A tryptophan, flanked on its helix by a tyrosine and a histidine, was the most distinctive residue of the binding site on the target, a bacterial DUF3310 domain-containing protein. A 94-residue minibinder was varied against this site. All structures and binding effects described here were inferred by computation, and none was observed experimentally.

Target sequence: MYESEDKMVSHPEHYMSKTGMEVIDVIEAFTDELKGVEATDTGNIIKYACRWKKKNGIQDLEKILWYTQHLIDHLKNIEEENK

Starting binder sequence: MSLKEEYKKQLDALIKDRRKNAEKLMKEKKASKRVKRFVNRELDNFADYTLERMSKAKSEKKAKEALDYAKKLYEMNPDLGLDSGLYSGLDDDQ

Here is the predicted structure of the unmutated complex.
């Protein structure tokens, strides 16, 4: 079976914290029990929050707003359907 | 074929196209098993949601909206983060 080891894989600096934690670790930790739109939108919010200053700047912040509104709309739609 | 059936066919093609593009990128970037698992989960989520929204469409207008919704989701994140280096473990089988 394949076994994961500590890898010396190249880590793009915009996804690497000063503690060595990778963005994918954070996304997986907080979306593991989420499904669907909740998981996807939460993961994208985390991604863009972690990288905006080193990558696309304001454009990444605008994507955070979009995914946040999208998640809100999804949750409100579910609540409306349950009435 | 009705317009609703045509929109569903286009959605199926869009889902297939997104999977194909993601597989191509994962190969090009030498994505690790961990990254492949995460990306495939996101692809499954995309398929499940967009198909569910389409299945609930009761009119041609709603079916078109479901297709446009899927197109928007794809356009917002076309590479699932693979080209921007989101997933630093691109090869963890060292």
């Amino acid at each position: 079976m394949y076994e994961s080891e500590d890898k010396m894989v190249s880590h793009p600096e915009h996804y690497m914290s000063k503690t060595g934690m990778e963005v994918i670790d954070v996304i997986e930790a907080f979306t593991d029990e989420l499904k669907g739109v909740e998981a996807t939108d939460t993961g994208n919010i985390i991604k863009y929050a972690c990288r905006w200053k080193k990558k696309n700047g304001i454009q990444d912040l605008e994507k955070i707003l979009w995914y946040t509104q999208h998640l809100i709309d999804h949750l409100k739609n579910i609540e409306e359907e349950n009435k | 074929m009705s317009l609703k059936e045509e929109y569903k066919k286009q959605l199926d093609a869009l889902i297939k196209d997104r999977r194909k593009n993601a597989e191509k990128l994962m190969k090009e970037k030498k994505a690790s098993k961990r990254v492949k698992r995460f990306v495939n989960r996101e692809l499954d989520n995309f398929a499940d949601y967009t198909l569910e929204r389409m299945s609930k469409a009761k009119s041609e207008k709603k079916a078109k909206e479901a297709l446009d919704y899927a197109k928007k989701l794809y356009e917002m994140n076309p590479d699932l983060g693979l080209d921007s280096g989101l997933y630093s473990g691109l090869d963890d089988d060292q």

In the starting model, binder helix 3 lay against target W66, Y67 and H70. Binder helix 2 ran across the target from I24 to T40, and the loop after helix 3 reached target E22, V23 and K47. Each candidate was made from, and compared with, the best design up to that point, termed the parent sequence.

## Candidate 1

The binder loop changes N77D and L90F together improved the modelled interface. N77 had hydrogen-bonded to target N44 and K47, whereas aspartate formed a salt bridge with K47 and a hydrogen bond to Y48. Position 90, previously without a stable partner, packed against target V23, which binder L86 released as the pose shifted. Charge pairing or the aromatic contact could have been responsible, and both changes were carried forward.

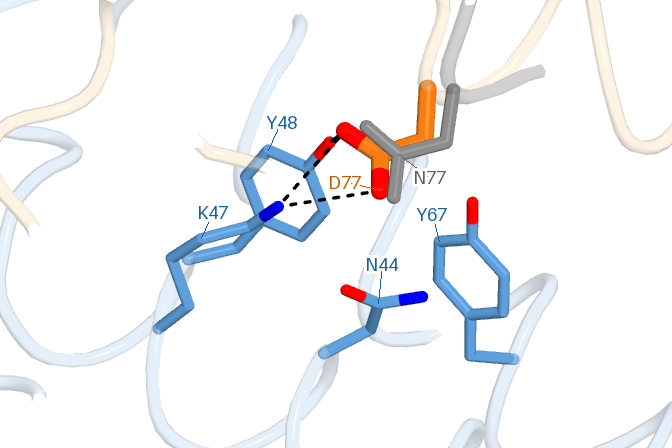
Binder N77D beside target N44, K47, Y48 and Y67, with the old side chain gray, the new one orange and target residues blue. Only one of the repeated predictions is pictured each time, with dashes for its possible hydrogen bonds; some don't hold up in repeat predictions, and the text doesn't count them.

## Candidate 2

With R34L in binder helix 2 and G85P in the loop, the modelled interface deteriorated sharply. No reliable pose emerged. Leucine could not reproduce the salt bridges from R34 to target D25 and E28, while proline may have constrained the loop where glycine had grazed target V23.

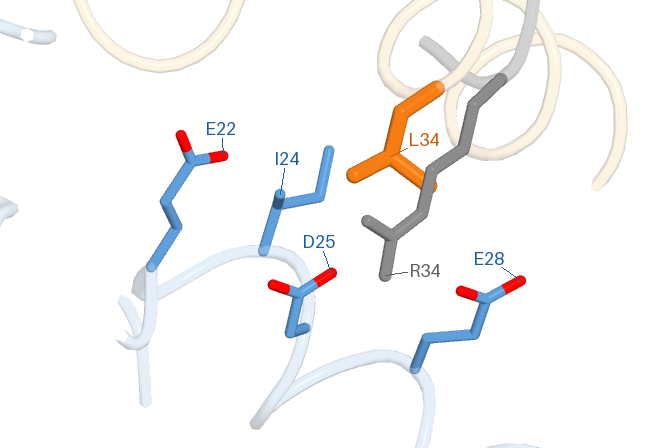
Binder R34L near target E22, I24, D25 and E28.

## Candidate 3

V35N in binder helix 2, paired with D77G in the loop, was strongly disfavored by the calculation. The binder could not be placed with confidence. Since V35 had only brushed target I24, removing the bonds from D77 to target K47 and Y48 seemed the likelier cause, although asparagine might also have destabilized the helix.

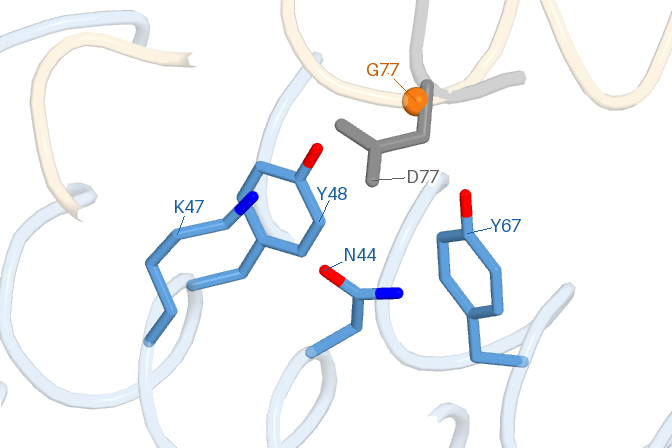
Binder D77G with target N44, K47, Y48 and Y67.

## Candidate 4

The single change M76E, in binder helix 3, caused a large deterioration of the modelled interface and left the pose uncertain. Methionine had packed against target K63, W66 and Y67, with backbone hydrogen bonds to Y48 and K63. A carboxylate, which is costly to remove from water, was probably ill suited to this largely aromatic surface.

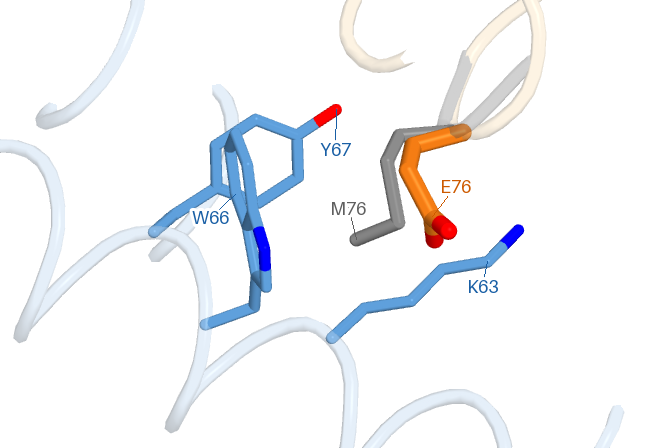
Binder M76E laid onto the earlier pose, with target K63, W66 and Y67.

## Candidate 5

Y49K in binder helix 2 and D92V in the loop were jointly disfavored by the calculation. Tyrosine had rested on target V37, but lysine scarcely reached T40, and position 92 lost a marginal contact with target E13. Binder E42 also lost its hydrogen bond to target T40. New packing elsewhere, against target T40 and M21, apparently did not compensate.

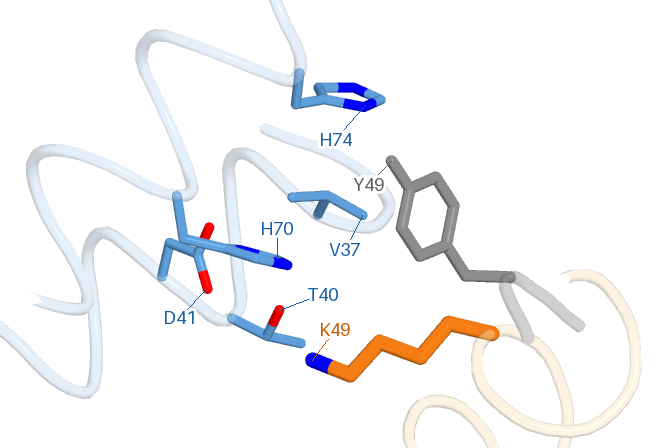
Binder Y49K among target V37, T40, D41, H70 and H74.

## Candidate 6

When F38N in binder helix 2 accompanied G89Y in the loop, the modelled interface deteriorated greatly. Phenylalanine had covered target I24 and I27; asparagine kept I24 and hydrogen-bonded to E28, but left I27. Position 89 had no lasting contact in either form, which suggested that the loss of hydrophobic cover was the main cost.

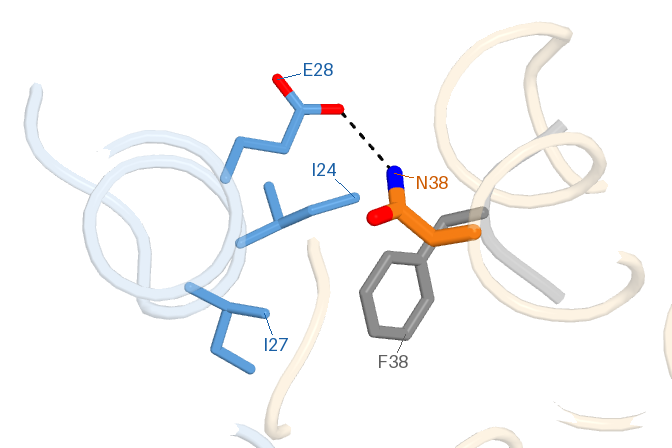
Binder F38N facing target I24, I27 and E28.

## Candidate 7

G81D, in the binder loop, was disfavored by the calculation. Glycine had only skimmed target K47, whereas aspartate packed against K47 and R51 and formed a salt bridge with the latter. However, the pose moved, and contacts with target T40 and Y48 were lost elsewhere. The new charge pair may have come at the expense of a loop conformation that glycine allowed.

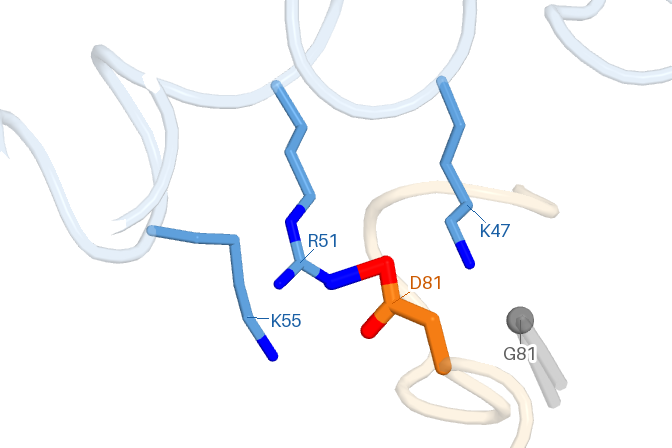
Binder G81D beside target K47, R51 and K55.

## Candidate 8

Combining N45E in binder helix 2 with F90Y in the loop made the modelled interface deteriorate severely. Position 45 exchanged its hydrogen bond to target T40 for one to the V37 backbone, and the ring at position 90 moved from target V23 to I24. In the altered pose, binder M76 lost its contacts with target Y48 and Y67. That disturbance may have mattered, but could not be traced to either change alone.

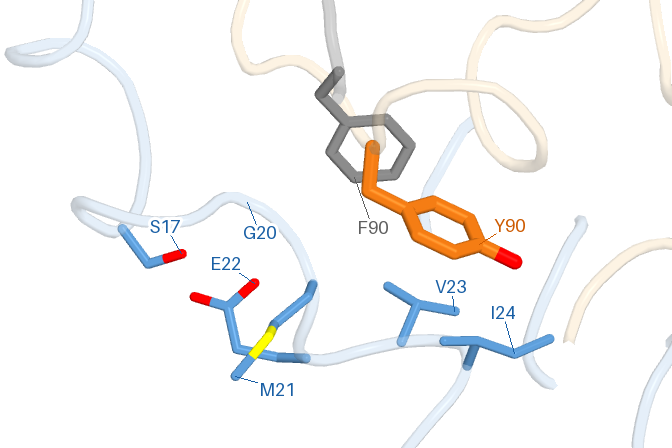
Binder F90Y near target M21, E22, V23 and I24.

## Candidate 9

The binder loop changes L80V and D83H were disfavored by the calculation. L80 had lightly touched target K47, valine made no stable contact, and position 83 stayed unengaged. The binder shifted, with gains and losses elsewhere, and the contacts gave no clear explanation.

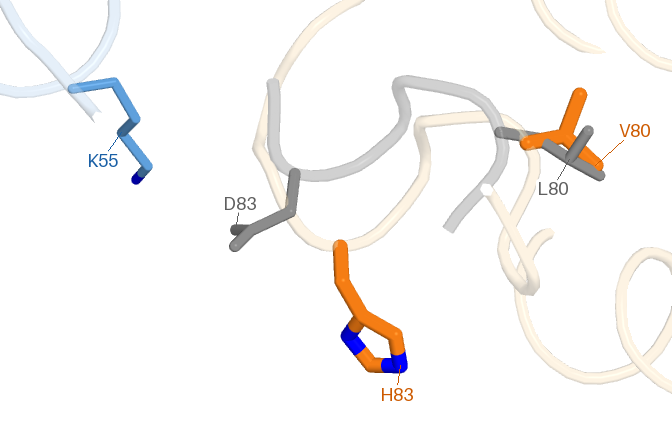
Binder D83H and L80V with target K55.

## Candidate 10

With N45H in binder helix 2 and Y69D in helix 3, the modelled interface improved. Histidine gave up the hydrogen bond to target T40 but extended packing from G36 to A39, small residues that could plausibly accommodate a flat ring. Aspartate preserved the tyrosine's hydrogen bonding and packing with target H70, which binder L73 also reached in the adjusted pose. The separate contributions were unresolved, and both changes entered the parent sequence.

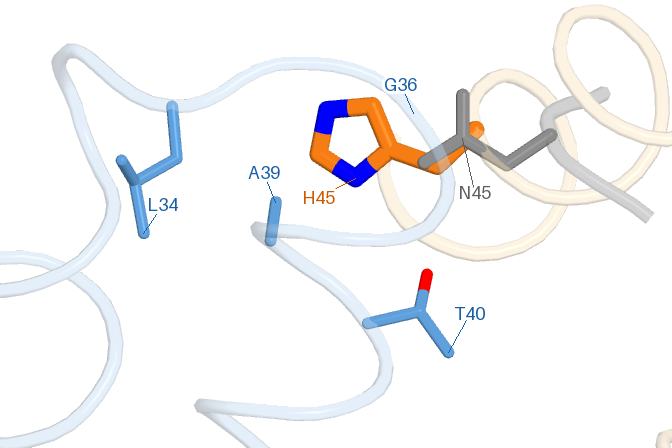
Binder N45H beside target L34, G36, A39 and T40.

## Candidate 11

L73V in binder helix 3 and L86I in the loop led the modelled interface to deteriorate. Isoleucine retained target K47 and R51 and added Y15 and V23, but valine held only target H70, where leucine had spanned W66 and H70. The shorter reach at position 73 may have outweighed the gains in the loop, though the pose also moved.

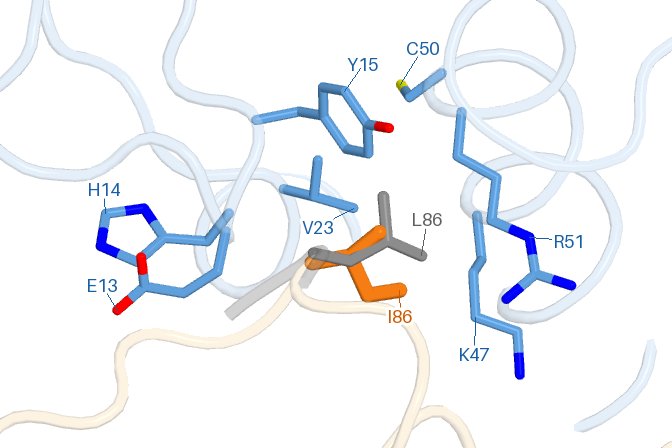
Binder L86I among target Y15, V23, K47 and R51.

## Candidate 12

M76K in binder helix 3, together with S88D in the loop, was heavily disfavored by the calculation. Of the methionine's target partners, lysine kept only W66. Aspartate lost the serine's hydrogen bond to target E22, perhaps through charge repulsion. The result was consistent with position 76 tolerating neither charge, although the lysine was not tested alone.

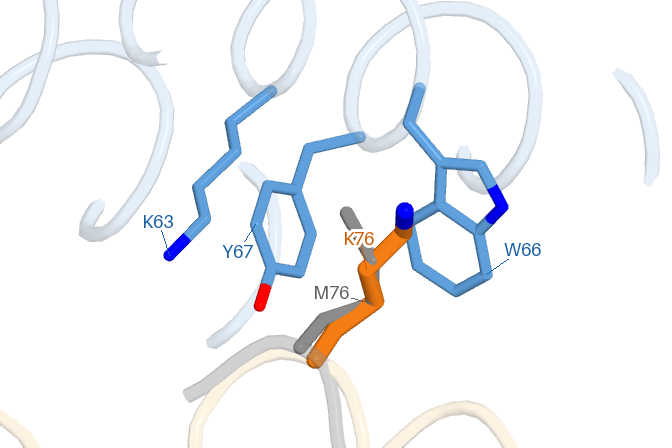
Binder M76K against target K63, W66 and Y67.

## Candidate 13

On its own, E42Q in binder helix 2 improved the modelled interface. Glutamate had by then made only glancing contact with target T40, whereas glutamine packed against it. A neutral amide was perhaps easier to bury there than a carboxylate. The pose shifted, breaking hydrogen bonds from binder R41 to target T31 and from binder D77 to target Y48, so neither appeared essential. The change was retained in the parent sequence.

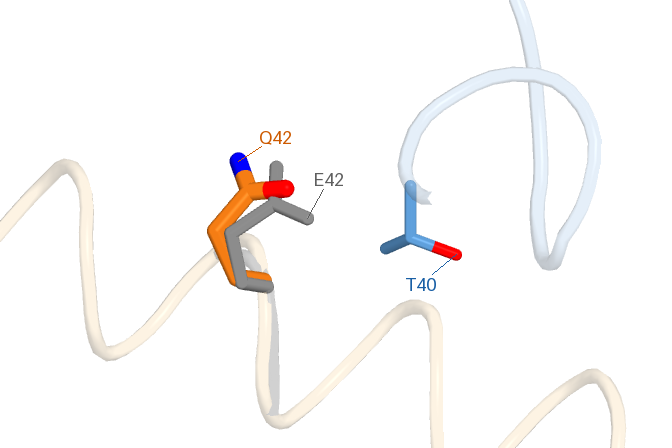
Binder E42Q next to target T40.

## Candidate 14

R34F and Y49V, both in binder helix 2, were strongly disfavored by the calculation, which returned no dependable pose. Phenylalanine could not pair with the charges of target D25 and E28. Valine was probably too short to replace a tyrosine that had spanned target G36, V37, H70 and H74. Either loss might have sufficed.

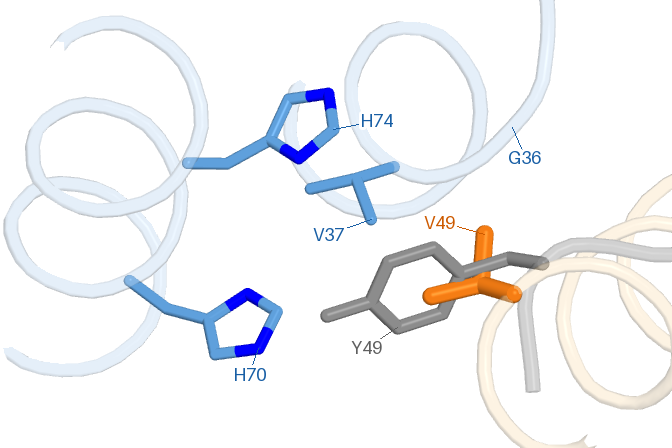
Binder Y49V with target G36, V37, H70 and H74.

## Candidate 15

The binder loop change S88Q left the modelled interface about as favorable as before. Serine had hydrogen-bonded to target E22, while glutamine merely brushed P12 and E22, suggesting that this bond contributed little. The parent sequence kept its serine.

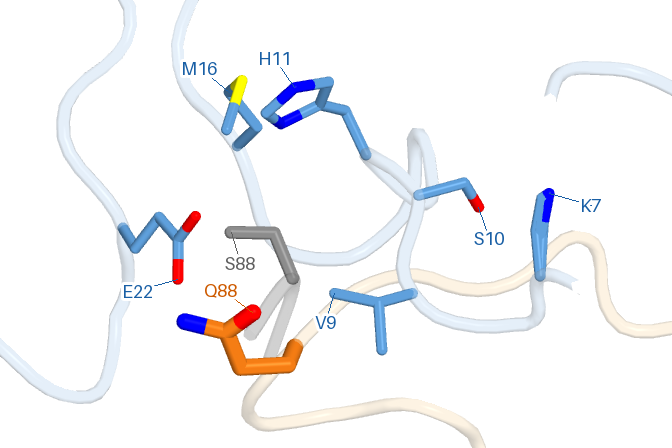
Binder S88Q near target S10, H11, M16 and E22.

## Candidate 16

After F38R in binder helix 2 and L86W in the loop, the modelled interface deteriorated. Arginine maintained packing against target I24 and I27 and added a salt bridge with E28. Tryptophan kept target V23 and K47 and reached I24 and I27, but left R51. The contacts alone did not explain the result; charge or crowding at the hydrophobic patch was a possible cause.

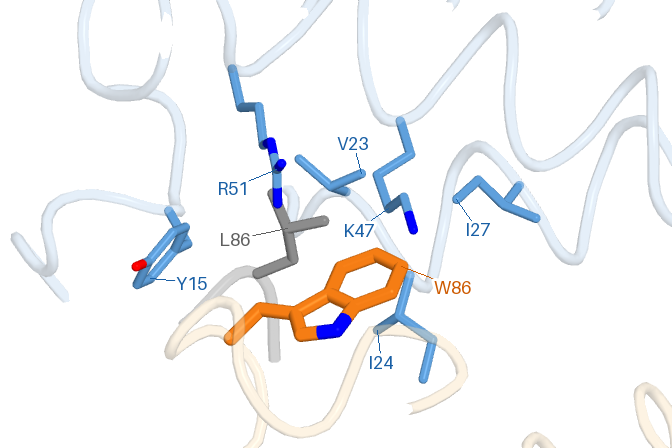
Binder L86W among target V23, I24, I27, K47 and R51.

## Candidate 17

G89H, in the binder loop, was neither favored nor disfavored by the calculation. Glycine had been at the margin of target E22, and histidine found no steady partner, as expected for a peripheral position. The change was not carried forward.

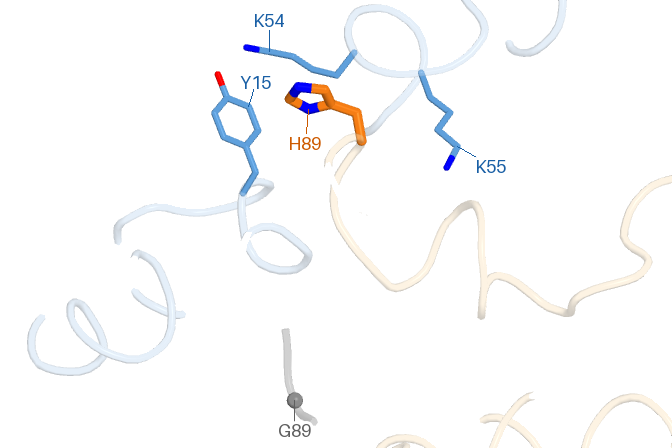
Binder G89H, with the old binder laid onto the new pose, and target Y15, K54 and K55.

## Final design and target preferences

The best design was candidate 13, which carried E42Q, N45H, Y69D, N77D and L90F. Its interface was confidently predicted, and the calculation strongly favored it over the starting design.

Final binder sequence: MSLKEEYKKQLDALIKDRRKNAEKLMKEKKASKRVKRFVNRQLDHFADYTLERMSKAKSEKKAKEALDDAKKLYEMDPDLGLDSGLYSGFDDDQ

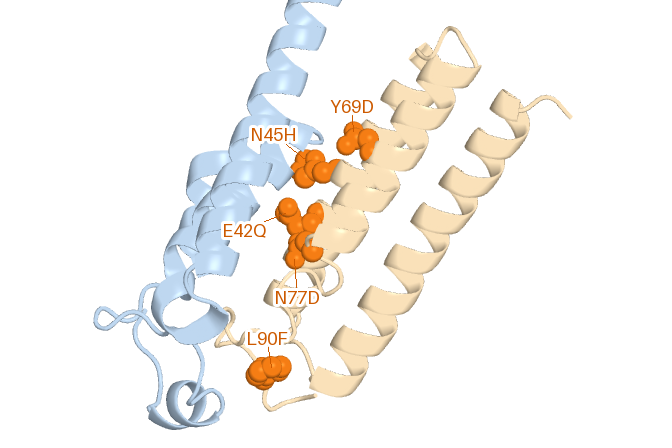
The final complex, with the target pale blue, the binder pale orange and side chains that differed from the start as orange spheres.

The predictions favored nonpolar side chains over the target's hydrophobic surfaces. Binder M76 and L73 covered the region around target W66, binder F38 lay on target I24 and I27, and binder Y49 bridged target V37 and H70. In the loop, binder L86 rested against target V23, K47 and R51. Of these positions, only M76 was tested in isolation.

Around this packing, the favored models paired binder R34 with target D25 and E28, and binder D77 with target K47. They also placed a neutral amide at binder position 42, a histidine at 45 and a hydrogen-bond partner for target H70 at 69. Binder positions 88 and 89 tolerated glutamine and histidine, respectively. The calculations argued against charge at binder position 76, aspartate in place of G81 and, less directly, polar residues at 38, shorter side chains at 49 or 73, and removal of R34 or D77. An added salt bridge was not by itself enough to improve predicted binding.